User: The target is an ArsR family transcriptional regulator, with this sequence: MTDDEDQEVLALLDDEYARRILIAASEEPMSVDRLTERCDASPPTIYRRIERLADQGFLDEYQELDPDGHHYKTYSTRLERVAIEIAEGSMEMDVYRRDEDPADRFTRLFEDL

The starting minibinder is: SRRLDRKLDLLYRAGEEARDWIAEESVRTKRLRAAGILPDTPASRELTRMYLRNHRDMKVRLRNLRAVIEARKAAQ

Here is the predicted structure of the unmutated complex.
């Protein structure tokens, strides 16, 4: 990962609302309306964090249909683990996402050389 | 560069995890077949063989990657 990518991951993990979204949506898929209630935040606050989290691949997005026939979106947490190792004057960060087995992760890292 | 060397070290560790996971999957498919959960068919036996081949191949890839890492250390 680049320094800019590491910085964004760290910034998101340091952000209280981003953490609340990740935790809440890990229990079950959640709409923005439910996230605003669970996180005690405004819809713009939630939308901004969802956008950043999705850009990092930390959320899956689903299209749902309510009983009235209206479409709405729900989000589910894809981020499972972040590992940080500090050695020899550097910091190495590795991010683990749902649906990536160890063989898939090796392949992705190999292709990213 | 130090960046490439760090990436190679990370990749090697990920490869070790992949190697071990693949070996565990081959054992798991055998256990599921013995327990009757996975049917005892040519297809299910081929799944076990696929993991065994992938494990063998990963070991070769790790050996080669280790050689690259060591050659770079020796050149420093």
């Amino acid at each position: 990962m680049t320094d800019d990518e590491d910085q964004e991951v760290l910034a998101l993990l340091d952000d209280e609302y981003a953490r609340r979204i990740l935790i809440a949506a890990s229990e079950e898929p959640m709409s923005v309306d439910r996230l605003t209630e669970r996180c005690d935040a405004s819809p713009p606050t939630i939308y901004r964090r969802i956008e950043r989290l999705a850009d990092q691949g930390f959320l899956d997005e689903y299209q749902e249909l309510d009983p009235d026939g209206h479409h709405y979106k729900t989000y589910s947490t894809r981020l499972e683990r972040v590992a940080i190792e500090i050695a020899e004057g550097s910091m190495e960060m590795d991010v683990y996402r749902r649906d990536e087995d160890p063989a898939d992760r090796f392949t992705r890292l190999f292709e990213d050389l | 560069s130090r960046r490439l060397d760090r990436k190679l070290d990370l990749l090697y560790r990920a490869g070790e995890e992949a190697r071990d996971w693949i070996a565990e999957e081959s054992v798991r498919t055998k256990r599921l077949r013995a327990a009757g959960i996975l049917p005892d068919t040519p297809a299910s036996r081929e799944l076990t063989r696929m993991y065994l081949r992938n494990h063998r191949d990963m070991k070769v890839r790790l050996r080669n990657l280790r050689a690259v890492i060591e050659a770079r250390k020796a050149a420093q």

Model: Every structure and every effect on binding discussed here is a computed prediction, presumably a reasonable guess but not a measurement.

User: Predict the consequence of A18→V, in the binder's first helix, for target engagement. The starting design has no reliable pose, so A18's contacts are unknown.

Model: Probably weaker engagement. The variant cannot be placed reliably either, so no contact explains the predicted loss. The starting design remains the current lead.

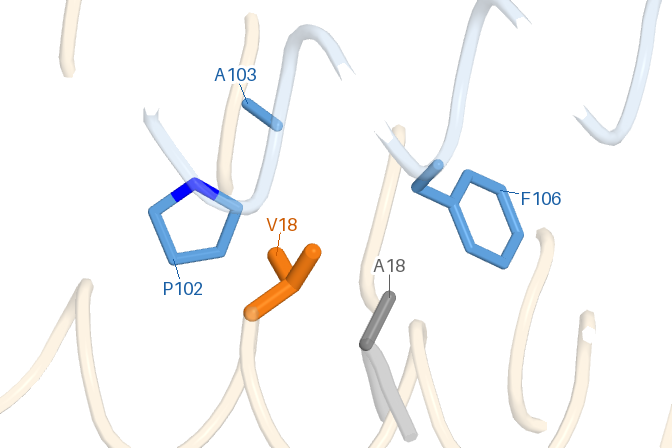
A18→V, with the old side chain in gray, the new one in orange and target P102, A103 and F106 in blue. Throughout, dashed lines are the polar contacts of just the one model drawn; some don't hold up in repeat predictions, and the text doesn't count them.

User: Is the A14→D variant, changed a helical turn earlier where contacts are also unknown, predicted to bind more tightly than the current lead?

Model: No, it is predicted to bind less tightly. Aspartate adds a charge that is costly to bury, but with the pose unsettled, that explanation is speculative.

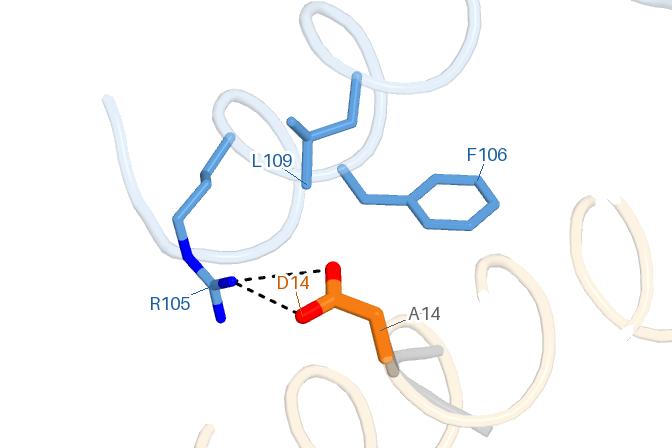
A14→D near target R105, F106 and L109, with the old binder laid onto the new pose.

User: Explain briefly how G15→W, at the next binder position, changes predicted binding.

Model: It is expected to erode binding. The smallest residue becomes the largest, though neither pose is certain enough to show whether crowding is responsible.

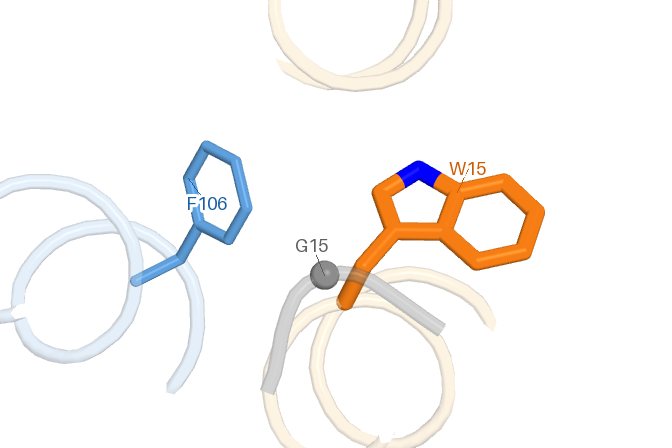
G15→W near target F106.

User: Back at binder position 18, could A18→E give a tighter modelled hold?

Model: No, a looser hold is predicted, again without a dependable pose to explain it. Both a branched and an acidic side chain fare worse than alanine here.

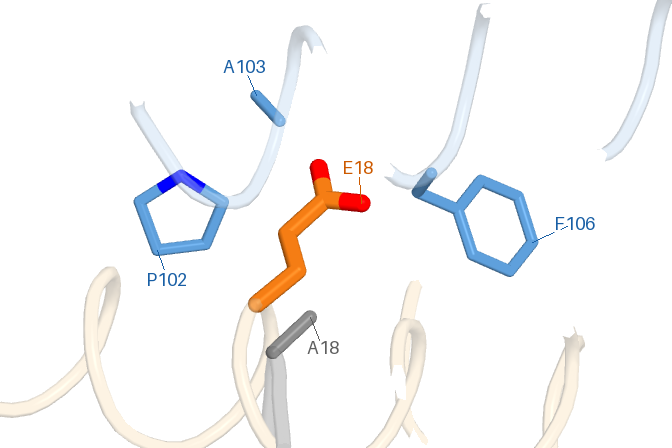
A18→E near target P102, A103 and F106.

User: Would D9→R, reversing a first-helix charge with no known partner, be expected to hurt how the binder sticks?

Model: No, it is predicted to help. The binder now takes a defined pose, with R9 forming a salt bridge to target E92. The old aspartate may have repelled that glutamate. This design becomes the current lead.

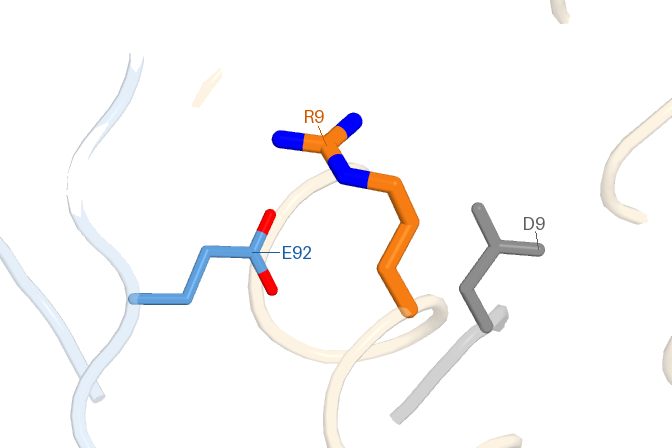
D9→R near target E92.

User: Predict the consequence of G15→I together with E17→M. In the current lead, G15 grazes target F106, while E17 packs against and hydrogen-bonds to target Y96 and forms a salt bridge with target R105.

Model: Much weaker engagement is predicted, and the pose becomes uncertain again. Methionine cannot keep the salt bridge, and isoleucine may crowd the interface, but the two effects cannot be separated. Neither substitution is kept.

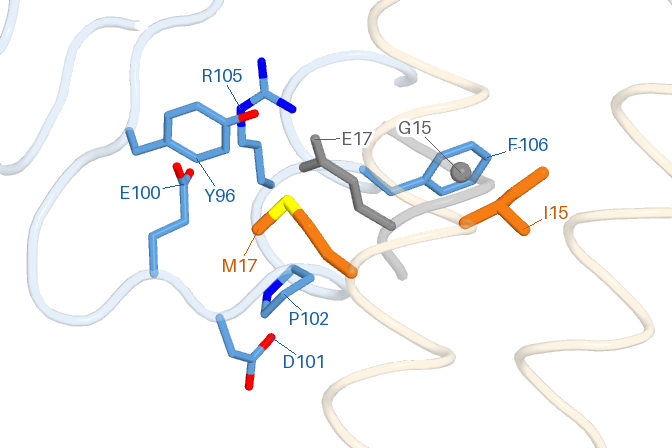
G15→I and E17→M near target Y96, P102, R105 and F106, with the variant laid onto the earlier design's pose.

User: Does E17→R alone, replacing that partner of target Y96 and R105, give tighter predicted binding than the current lead?

Model: No, the modelled binding is less tight. R17 keeps both interactions with target Y96 and also rests on target P102, but it loses the salt bridge and sits close to target R81. A positive charge probably suits this basic patch poorly.

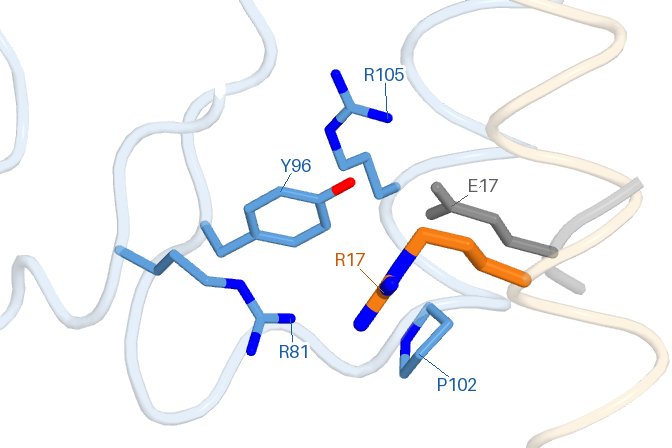
E17→R near target R81, Y96, P102 and R105.

User: Explain how L52→A plus R61→F, both in the binder's second helix, change modelled binding. L52 has no consistent target contact, and R61 only brushes target F106.

Model: They boost predicted binding, and both enter the current lead. F61 packs against target F106 and F110, while A52 still has no lasting contact. An aromatic ring joining a hydrophobic patch is a plausible reason, although neither substitution is tested alone.

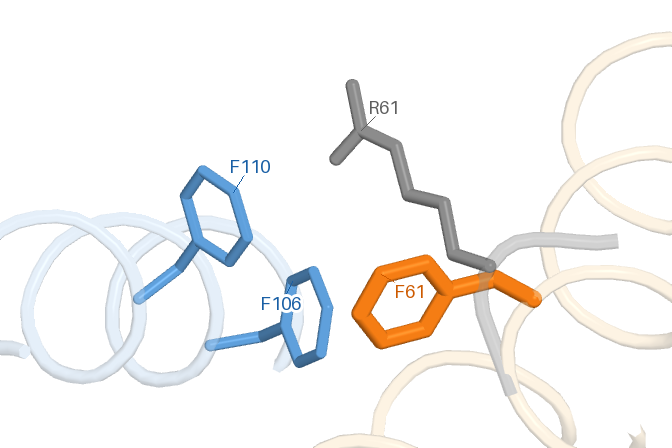
R61→F near target F106 and F110.

User: Could L10→K give a tighter computed hold? In the first helix, L10 lies against target L109.

Model: Yes, a tighter hold is predicted. K10 forms a salt bridge with target D6, while binder R6 loses its own bridge to that residue. Lysine may be better placed to pair with this aspartate. K10 is carried forward.

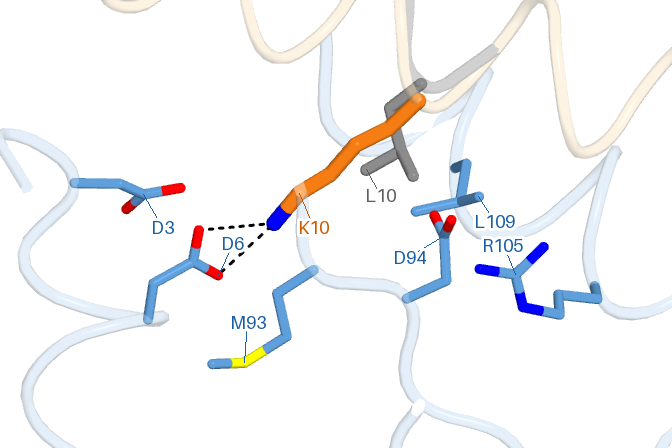
L10→K near target D3, D6, D94 and L109.

User: Would I22→F be expected to hurt how the binder sticks? I22, farther along the first helix, makes no persistent target contact.

Model: No, it is predicted to have no real effect. F22 reaches target A103, but touching so small a side chain apparently adds little. The current lead keeps I22.

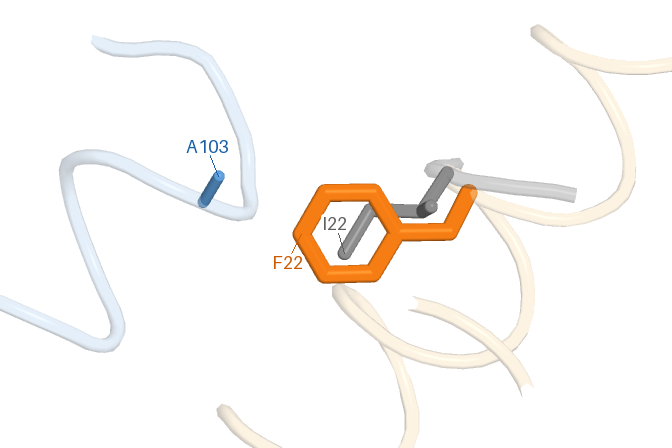
I22→F near target A103.

User: Predict the consequence of E17→V, which replaces the glutamate engaging target Y96 and R105.

Model: Far weaker engagement is expected. V17 touches only target P102. Elsewhere, binder R3 gains a salt bridge to target D3, K10 trades its bridge for packing against target D94 and L109, and binder R6 and R13 lose some packing. Together with the arginine result, this suggests that glutamate's charge helps anchor the helix.

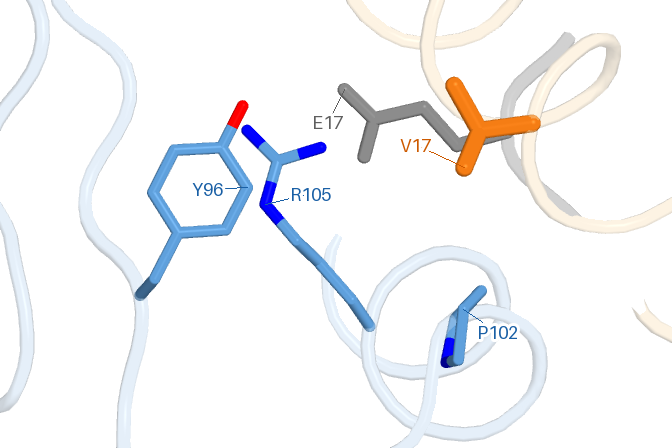
E17→V near target Y96, P102 and R105.

User: Is the R6→Y variant expected to bind more tightly than the current lead? Near the binder's N-terminus, R6 hydrogen-bonds to the backbone of target T2 and leans on target D3.

Model: No, it is predicted to bind about as tightly. Y6 contacts target M1, T2, D3, D6 and E92 and hydrogen-bonds to target D6 and the M93 backbone. Binder K10 also gains packing against target L109. Why these extra contacts bring no benefit is unclear, and R6 stays.

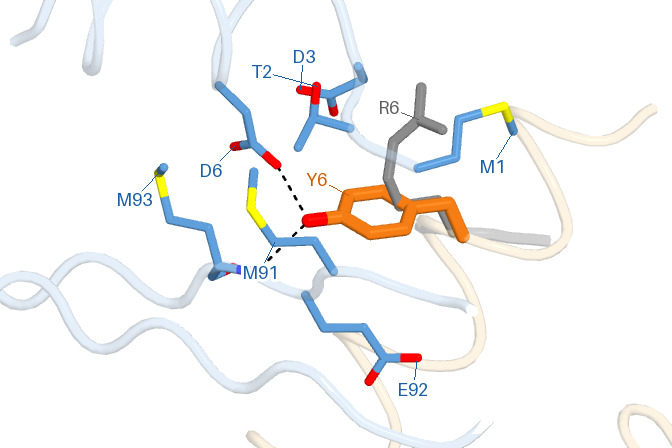
R6→Y near target M1, T2, D3, D6, E92 and M93.

User: Explain how A14→V changes modelled binding. In the current lead, A14 sits against target F106.

Model: It erodes predicted binding. V14 touches target R105, F106 and L109, but binder R9 and K10 lose their salt bridges and R6 no longer packs against target D3. The extra bulk may nudge the helix out of place, which would also fit the earlier aspartate result.

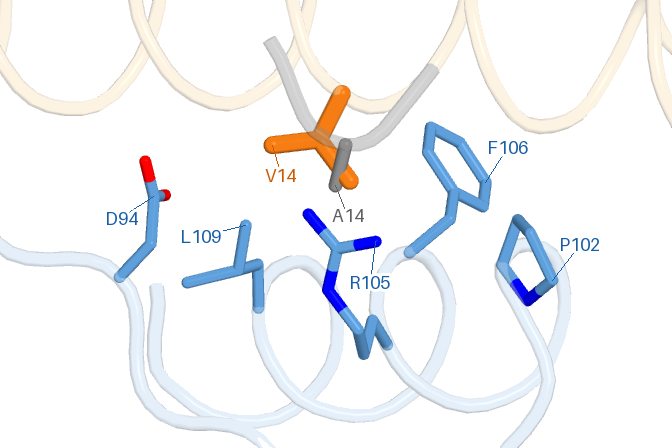
A14→V near target R105, F106 and L109.

User: Could R13→N give a tighter predicted hold? In the first helix, R13 packs against target E92 and forms salt bridges with target E92 and D94.

Model: No, a much looser hold is expected. N13 makes no stable target contact, and packing is lost between binder A14 and target F106 and between binder E17 and target Y96. Short, neutral asparagine presumably cannot secure the acidic strand, so neighboring contacts loosen too.

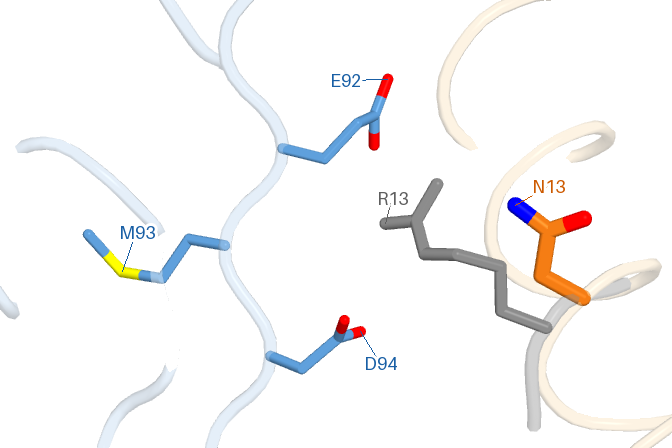
R13→N near target E92, M93 and D94.

User: Would G15→A be expected to hurt how the binder sticks? G15 only skims target F106.

Model: No, the prediction shows no real effect. A15 packs against target F106, while binder A18 loses its contact with target P102, so gain and loss may cancel. The current lead keeps G15.

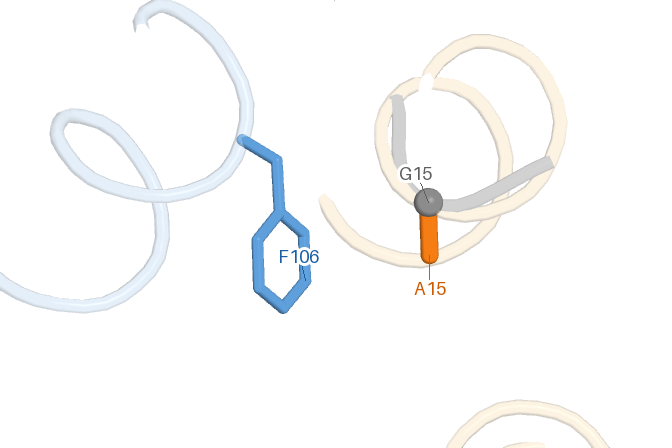
G15→A near target F106.

User: Predict the consequence of K7→V with K10→L. K7 hydrogen-bonds to the backbone of target D112 and lies against target L113, while K10 pairs with target D6.

Model: Predicted engagement is much weaker. V7 still touches target L113 and L10 returns to target L109, but both polar links disappear. Binder L8 and L11 also lose contact with target L113, and R6 stops packing against target D3. Undoing the favorable L10→K plausibly explains part of the drop, while the share due to K7→V is unknown.

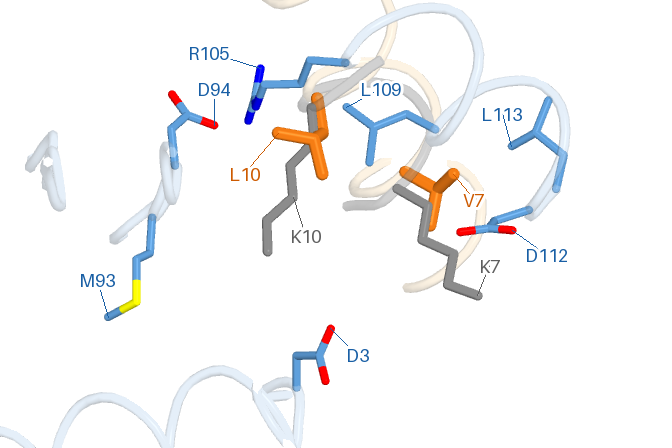
K7→V and K10→L near target D3, L109, D112 and L113.

User: Which design is best overall?

Model: The one carrying D9→R, L10→K, L52→A and R61→F. It has a confidently modelled interface and is predicted to bind far better than the start. Its sequence is: SRRLDRKLRKLYRAGEEARDWIAEESVRTKRLRAAGILPDTPASRELTRMYARNHRDMKVFLRNLRAVIEARKAAQ

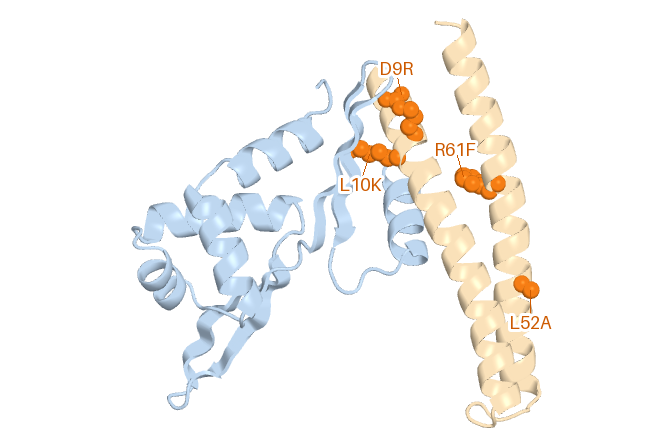
The whole final complex, with the target in pale blue, the binder in pale orange and side chains that differ from the start as orange spheres.

User: What does this target want from a binder?

Model: The predictions favor a hydrophobic center flanked by matched charges, mostly supplied by the binder's first helix. Binder L11 packs among target F106, L109, F110 and L113, with L8 also on L113. From the second helix, M58 meets target F106 and aromatic F61 covers target F106 and F110. Binder W21 lies over target D101, P102 and A103.

Around that center, the predictions favor long, positive side chains facing the target's acids: binder R9 with target E92, K10 with target D6, and especially R13 with target E92 and D94. Binder position 17 does best as glutamate, engaging target Y96 and R105. Binder K7 reaches the target's C-terminal end, though its separate value is untested.

Binder positions near target F106 appear to need small side chains: alanine at 14 and 18, and glycine or alanine at 15. The predictions argue against larger residues there and against removing the charge of R13 or E17. Extra contacts alone, as with tyrosine at binder position 6 or phenylalanine at 22, bring no predicted gain.